# Side-chain requirements of a minibinder against a Euzebya GCN5-related N-acetyltransferase

The surface that the binder covers on this GCN5-related N-acetyltransferase from Euzebya comprises one face of a helix, the strands beside it and several surrounding loops. It mixes acidic side chains with aromatic and aliphatic ones. The binder is a 93-residue minibinder, and each round makes one or more substitutions in the template, the best design so far. All structures are predicted, and binding outcomes are computed from their interfaces rather than measured.

Target sequence: MTWLESRPPERIAGDGVVLQRAHADHIDGLVEAVQESLPELQRWMPWAIDDYGPAEAREWQQGCDDQWPAGGGFAYVILEDDRIVGTVGLINRLEPGWLEIGYWVRTPSTGKRLARRATAALIEATRTHLPEVEGVAIHHAVGNDASRSVPIGLDFVYVGESEPTPDRPFQQVTEAVWRLPLL

Starting binder sequence: MSEREPITVLYLDEAEERYRWRQFDTADEALAFLAEEGVTRAAVYLPDQGGISEEDAARIASLPPEQAERASAQYFSGGFSREDLRRYAERLR

The predicted pose of the binder on its target:
Amino acid sequence: MTWLESRPPERIAGDGVVLQRAHADHIDGLVEAVQESLPELQRWMPWAIDDYGPAEAREWQQGCDDQWPAGGGFAYVILEDDRIVGTVGLINRLEPGWLEIGYWVRTPSTGKRLARRATAALIEATRTHLPEVEGVAIHHAVGNDASRSVPIGLDFVYVGESEPTPDRPFQQVTEAVWRLPLL
Amino acid sequence: MSEREPITVLYLDEAEERYRWRQFDTADEALAFLAEEGVTRAAVYLPDQGGISEEDAARIASLPPEQAERASAQYFSGGFSREDLRRYAERLR
């Protein structure tokens, strides 16, 4: 039994951006955005390997397709003028009532506050469409100033750091933890 | 999630240098397994967080360990520490 029975909309309009549920038709544009952004992504994102390509994007997309109906996660591509400029999503891996937000934006689009605008749109859609959600959280690597700017700009409350442990192979670095209650 | 969906654990078999996967009906069973086998690296997928399909778990476990860890990190449903899993088990009682 899952605590999260509601599902967010597949398309969310934001301030100068559109969040569209990630779909296989997006894979080519996503690979292009990742490859263009590899130097920045590799500093912080273990999944951004040197030879990232369509196989990696298809693996991610398969997970997205499985997780949406299951309530495990809701991933979107971020569109600016119909171009993929990053991804944003809700991740169901905290305590019941709380969802994590993950995001990245392509390097040529950094400095346009696209991650903040996309995250703001996702938060508003969460508040409107997911009544079971008590709050959202952002975890980012300590030292990742670009990621840190988003929770600061959206008035999240800093709650501390979480350390990696052997039981969590997906968390490889110390992360800063931010929370925003929605109720 | 279904009340009958299992907890899936993707764990490193250090002797074989590969990930394997197992399913358990309860958090207590998963915790006992992890302790008895001396598992040091694992991802735990809880049904109330979306879980992971058997097909995806098997596919990820078939990858070399570094690739398996990257693929596991791409899933939205993630593992708890043993302490978090223990707390989860207590909430289910």

(1) R59H/F76R changes the binder's Arg59, which forms a salt bridge from helix 2 to target Glu59, and its loop residue Phe76, which lies against target Cys64, Gln67, Gly73, Ala75 and Ile91. The variant's predicted affinity sinks far below the template's. No reliable binding arrangement emerges. Placing a charge in a largely nonpolar site is a plausible cause, although its effect cannot be separated from that of removing Arg59.

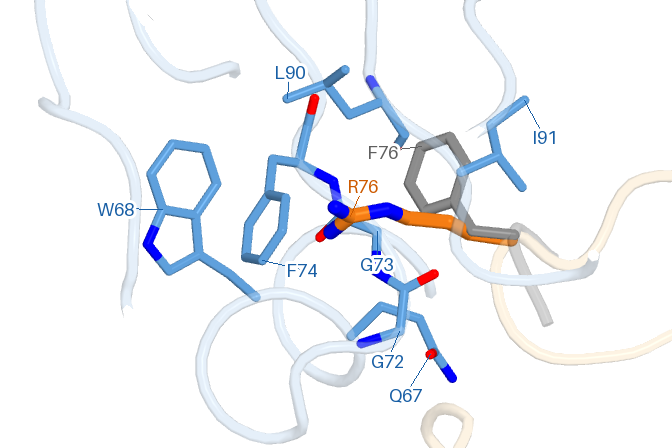
F76R overlaid on the template complex near target Gln67, Gly73 and Ile91, with the old side chain gray, the new one orange and target residues blue. Throughout, dashed lines are the polar contacts of just the one model drawn; the description keeps to bonds found in a majority of the models.

(2) Q74G removes a helix 3 side chain that rests against target Trp47 and Trp60. In this mutant, predicted target binding is greatly diminished. The binder can no longer be placed with confidence. Glycine probably leaves the tryptophans uncovered, and its flexibility may also destabilize the helix.

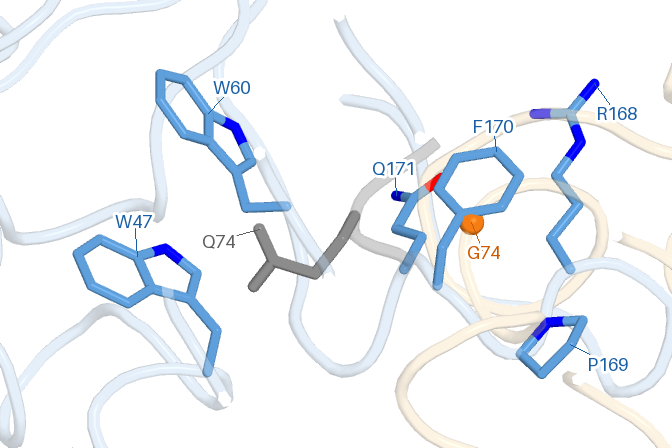
Q74G overlaid on the template complex, with target Trp47, Trp60 and Phe170.

(3) The binder is altered by Q74W, which puts a large aromatic ring in place of the same glutamine beside target Trp47 and Trp60. Its modelled grip on the target is thereby much loosened. Again the complex is uncertain. Since both removal and enlargement fail, the site seems to suit glutamine's moderate size, its polar tip, or both.

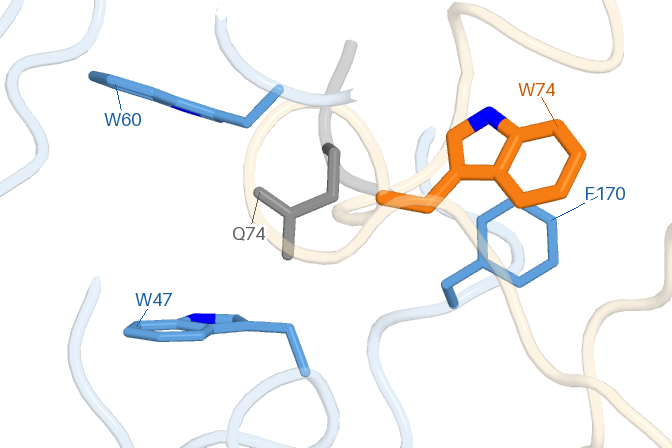
Q74W with target Trp47, Trp60 and Phe170.

(4) R70K/G78D replaces the binder's Arg70, which lies along target Trp47 and Ile49 from helix 3, and its loop residue Gly78, which grazes target Arg93. Benchmarked against the template, the variant ranks far lower for predicted binding. It yields no dependable model of the complex. Lysine keeps the charge but lacks arginine's flat guanidinium group, while aspartate adds charge and restricts the loop; either could be responsible.

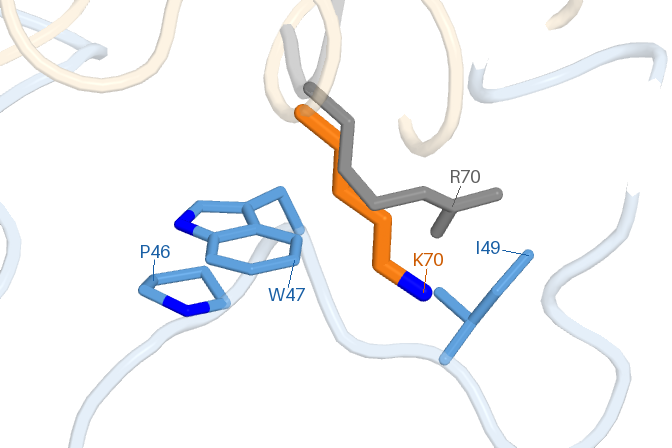
R70K overlaid on the template complex, with target Pro46, Trp47 and Ile49.

(5) R91I exchanges a helix 4 arginine that only brushes target Pro96. The variant's predicted affinity stays about level with the template's, and the substitution is not kept. The new isoleucine finds no consistent partner, binder Tyr88 comes to rest on Pro96, and binder Tyr75 loses contact with target Gln67. Position 91 appears to contribute little.

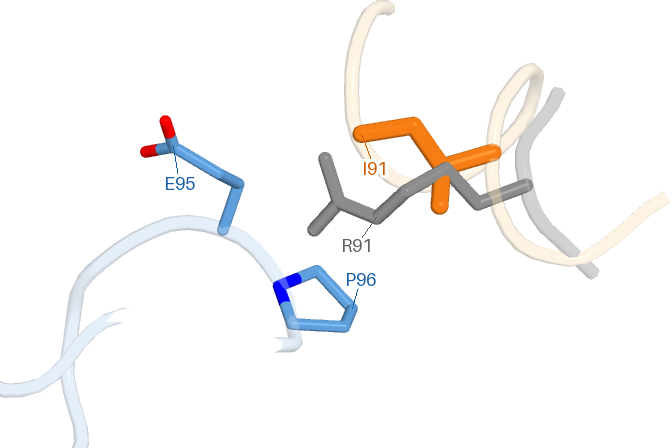
R91I with target Glu95 and Pro96, the old binder overlaid on the new complex.

(6) Y75R/D84L changes the binder's loop residue Tyr75, which contacts target Gly63 and Gln67, and its Asp84, which forms a salt bridge from helix 4 to target Arg168. The mutant's predicted binding is diminished. Its placement is too uncertain to assign new contacts. Loss of the aromatic ring, the charge pair or both may account for the decline.

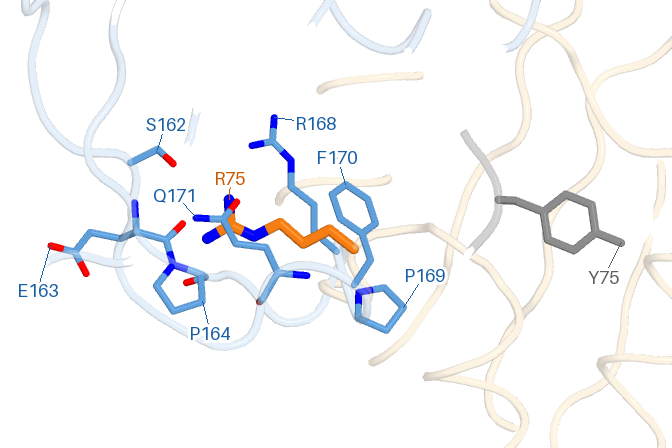
Y75R overlaid on the template complex, with target Arg168, Pro169 and Phe170 among the residues drawn.

(7) A42L enlarges a residue in the binder's strand 3 that lies just within reach of the target loop from Pro166 to Pro169. The modelled grip is thereby loosened. No well-defined complex is obtained, but a reasonable inference is that leucine crowds a loop that alanine allows to approach.

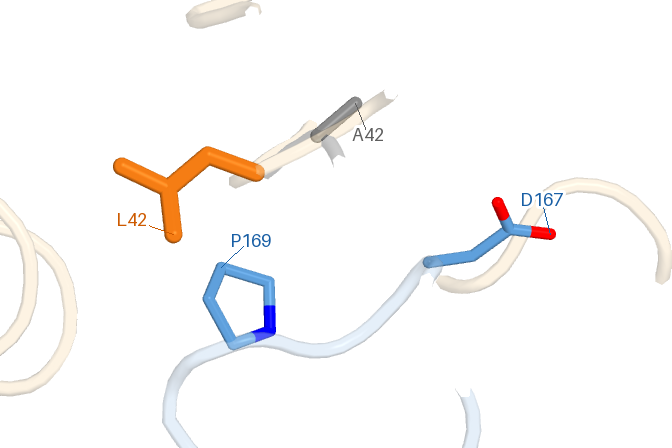
A42L overlaid on the template complex, with target Asp167 and Pro169.

(8) S77G removes a binder loop side chain that makes only glancing contact with target Gln67, Gly72 and Asn92. Set against the template, the variant ranks higher for predicted binding and becomes the new template. Gly77 has no persistent contact, and binder Tyr75 leaves target Gln67, so the contacts do not explain the gain. Glycine may let the loop adopt a more comfortable conformation around binder Phe76.

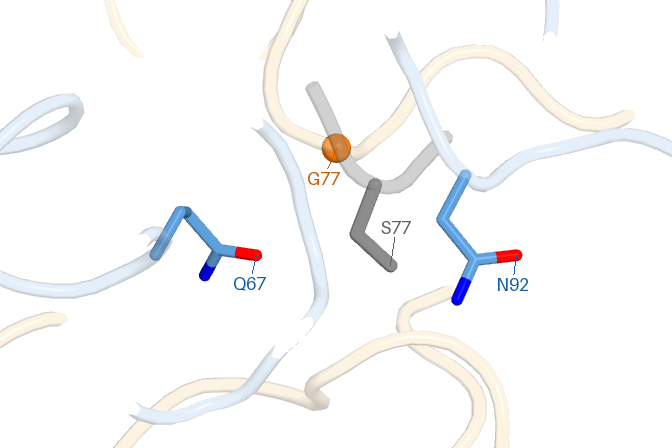
S77G with target Gln67 and Asn92.

(9) Y75F takes the hydroxyl from binder Tyr75, which in the new template sits against target Trp60 and Ile91. The variant's expected affinity falls below the template's. Phe75 meets target Trp60 and Gly63, and binder Arg70 gains contact with target Pro46. Because the ring remains, the hydroxyl seems to matter, perhaps by offering hydrogen bonds along the polar face of the target helix.

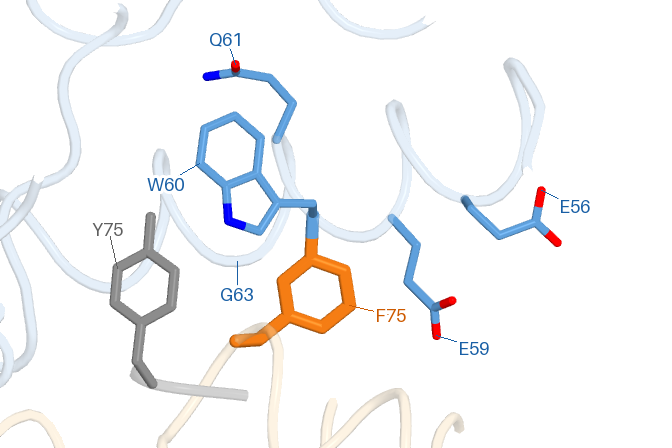
Y75F with target Glu59, Trp60 and Gly63, the old binder overlaid on the new complex.

(10) F80G strips the ring from a binder loop residue that lightly touches target Arg93, Asp167 and Arg168. Predicted binding is greatly enhanced in this mutant, which becomes the template. Gly80 only skims Arg168, and binder Asp84 loses its salt bridge to that residue. However, binder Ala42 gains a hydrogen bond between its main chain and that of target Asp167, and binder Asp48 gains a backbone hydrogen bond to target Asn92. The bulky ring may have been preventing a closer fit.

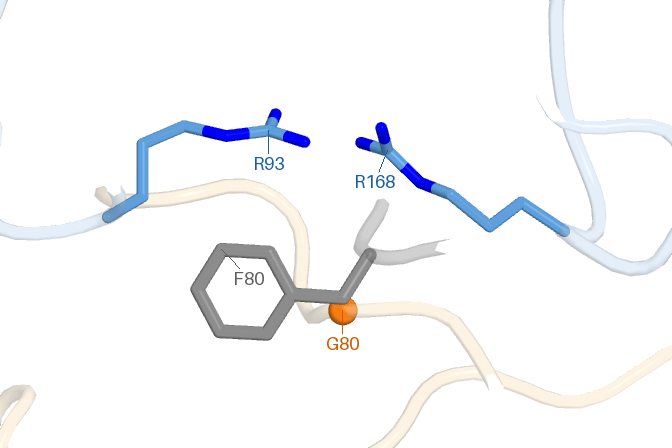
F80G with target Arg93 and Arg168.

(11) The binder, now carrying S77G/F80G, is altered by G78I at a loop position in marginal contact with target Arg168. Its computed hold on the target is weakened. Ile78 leans on target Arg93, but binder Ala73 parts from target Phe170, and binder Gly79 loses its backbone hydrogen bond to Arg168. The branched side chain probably distorts the loop at a cost its new contact cannot repay.

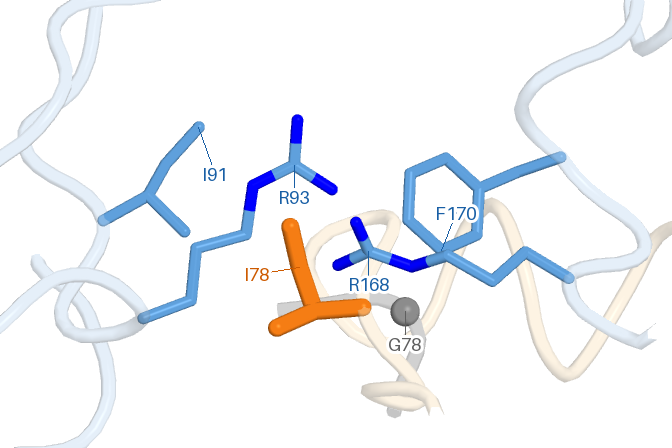
G78I with target Ile91, Arg93, Arg168 and Phe170.

(12) A42Y replaces the binder alanine whose main chain now bonds to that of target Asp167. Benchmarked against the template, the variant ranks far lower for predicted binding. The model settles on no trustworthy arrangement. Together with the leucine result, this suggests that position 42 must stay small for the two backbones to meet.

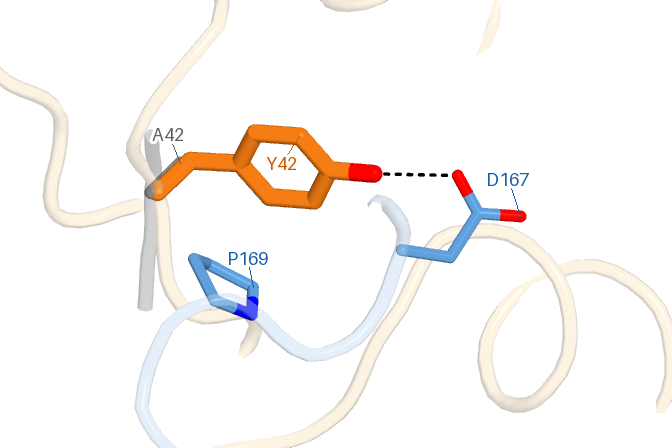
A42Y with target Asp167 and Pro169.

(13) D48N/Q49G alters neighbouring binder loop residues. Asp48 makes backbone hydrogen bonds to target Thr2 and Asn92, while Gln49 lies against target Asn92 and Arg93 and bonds to the backbone of Arg93 and Leu94. The variant's predicted affinity sinks below the template's. Asn48 keeps its backbone bonds and adds a bond to Leu94, but Gly49 retains only faint contacts. Elsewhere, binder Tyr88 and Arg91 engage target Pro96, binder Arg87 nears the like-charged target Arg179, and binder Gly79 loses its bond to target Arg168. Loss of the glutamine is a likely contributor, though it is not tested alone.

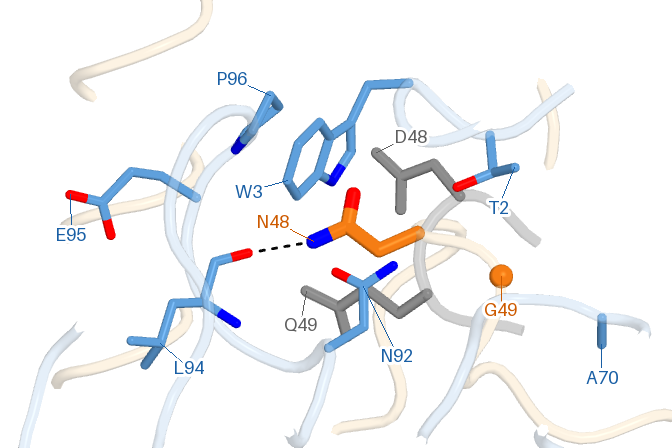
D48N/Q49G with target Thr2, Asn92 and Leu94.

(14) E69R/F76D changes the binder's Glu69, which touches target Pro169 from helix 3, and its Phe76, now nestled among target Gly63, Cys64, Gln67, Gly73, Phe74, Ala75 and Ile91. The mutant's computed binding is greatly diminished. No credible complex is found. Both variants with a charge at position 76 thus fare badly, consistent with a need for a nonpolar ring, although each carries a second substitution.

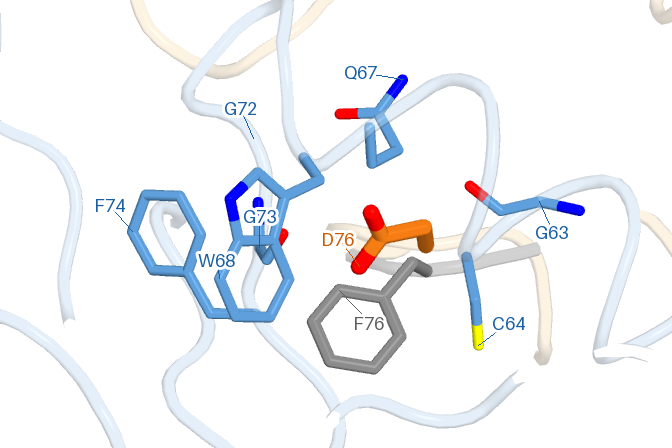
F76D overlaid on the template complex, with target Cys64, Gln67, Gly73 and Phe74.

(15) The binder is altered by R70Y, replacing an arginine that in this template rests on target Ile49. Its predicted grip is thereby loosened. Tyr70 nevertheless bonds to the backbone of target Trp47 and contacts Trp47, Ile49, Glu56 and Phe170. These added contacts do not explain the decline; a positive charge may suit this acidic region better, though the lysine variant leaves open whether charge alone suffices.

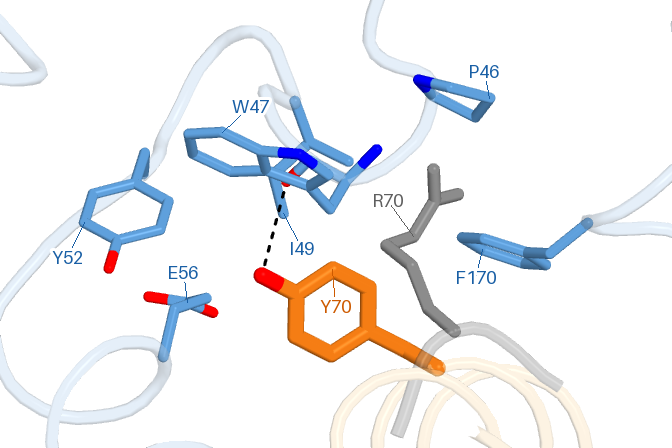
R70Y with target Trp47, Ile49, Glu56 and Phe170.

(16) S72N enlarges a helix 3 serine at the fringe of target Pro169. Compared with the template, the variant ranks far lower for predicted binding. Asn72 scarcely reaches target Phe170, and the binder shifts. Its Ala42 loses the bond to target Asp167, its Ala73 leaves Phe170, and its Tyr75 moves from target Gly63 to Ile91. Even modest extra bulk here appears to disturb the fit against the target loop.

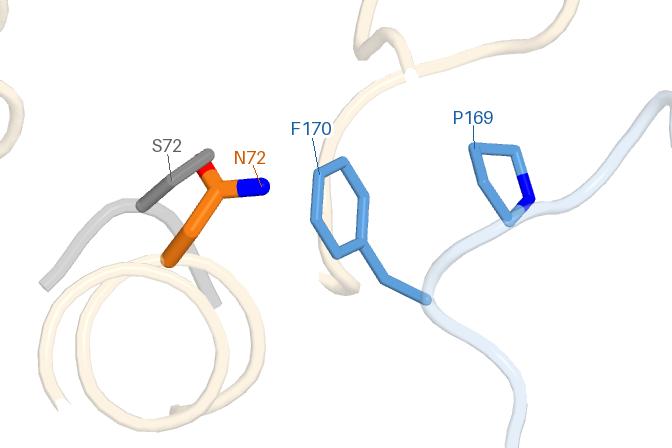
S72N with target Pro169 and Phe170.

(17) G51S/G78N gives side chains to the binder's loop residues Gly51, whose backbone bonds to target Gln67, and Gly78, which grazes target Arg168. The variant's expected affinity drops far below the template's. Ser51 loses the hydrogen bond, while Asn78 lies against target Phe170 and Gln171. Either position may need glycine's conformational freedom, an idea that fits every replacement tried at position 78.

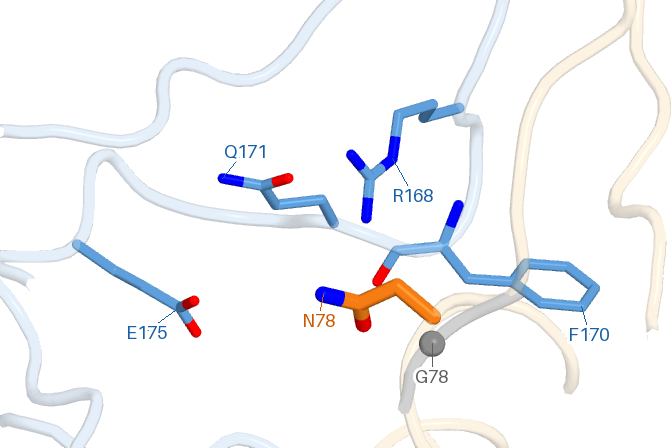
G78N with target Arg168, Phe170 and Gln171, the old binder overlaid on the new complex.

(18) D56T/E69F replaces the binder's Asp56, which sits in helix 2 close to the like-charged target Asp66, and its Glu69, which contacts target Pro169. Predicted binding is enhanced, and the mutant becomes the template. Thr56 only brushes Asp66, while Phe69 covers both Pro169 and Phe170. Binder Arg70 gains a salt bridge to target Asp51 and binder Tyr75 reaches Asp66, although binder Gln74 no longer rests against target Trp47. Relief of repulsion and added aromatic contact are both plausible causes, and the round does not separate them.

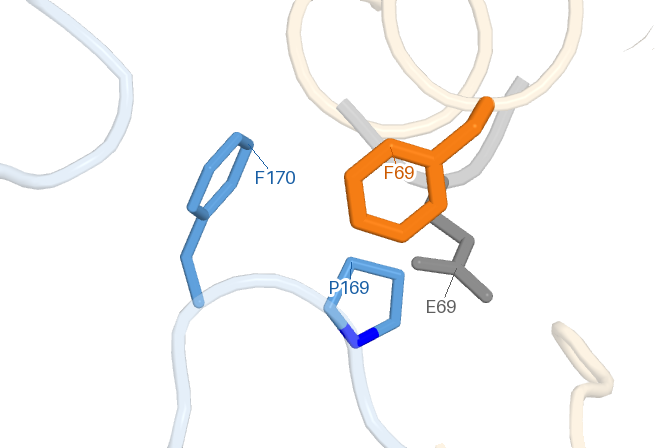
E69F with target Pro169 and Phe170.

The best design of the series carries D56T/E69F/S77G/F80G. It ranks far above the start for predicted binding, and its interface is modelled with confidence.

Final binder sequence: MSEREPITVLYLDEAEERYRWRQFDTADEALAFLAEEGVTRAAVYLPDQGGISEETAARIASLPPEQAFRASAQYFGGGGSREDLRRYAERLR

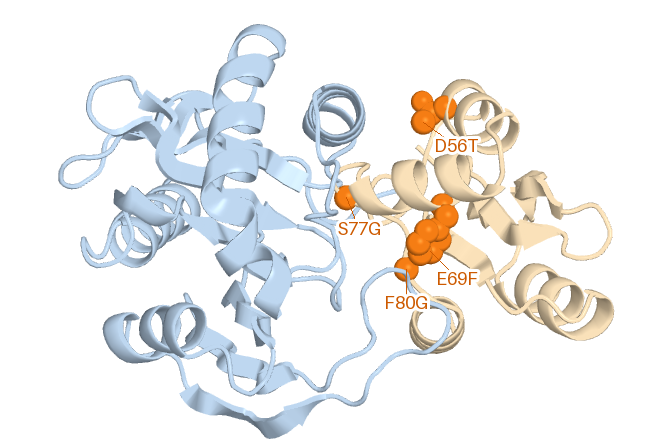
The final complex, with the target pale blue, the binder pale orange and side chains that differ from the start as orange spheres.

The predictions favor an interface centred on the binder's helix 3 and the loop after it. Phe76 supplies a nonpolar ring between the target's helix and strands, among Trp60, Cys64, Phe74 and Ile91. Binder position 75 prefers tyrosine, which in the final model hydrogen-bonds to target Asp66 and Gln67. Position 74 prefers glutamine, which bonds to the backbone of target Trp47, and position 70 arginine, which lies on target Ile49 and pairs with Asp51. Around this centre, binder Asp48, Gln49 and Gly51 provide hydrogen bonds, while binder Arg59 and Arg82 form salt bridges with target Glu59 and Asp167, respectively. A neutral residue at binder position 56 and an aromatic one at 69 are favored as a pair.

The predictions also favor small residues beside these contacts: glycine at binder positions 77, 78 and 80, alanine at 42 and serine at 72. They argue against added bulk at those positions and, less directly, against a charge at 76. On this surface, a side chain that makes more contacts of its own can still lower predicted binding, while removing one that makes few can raise it.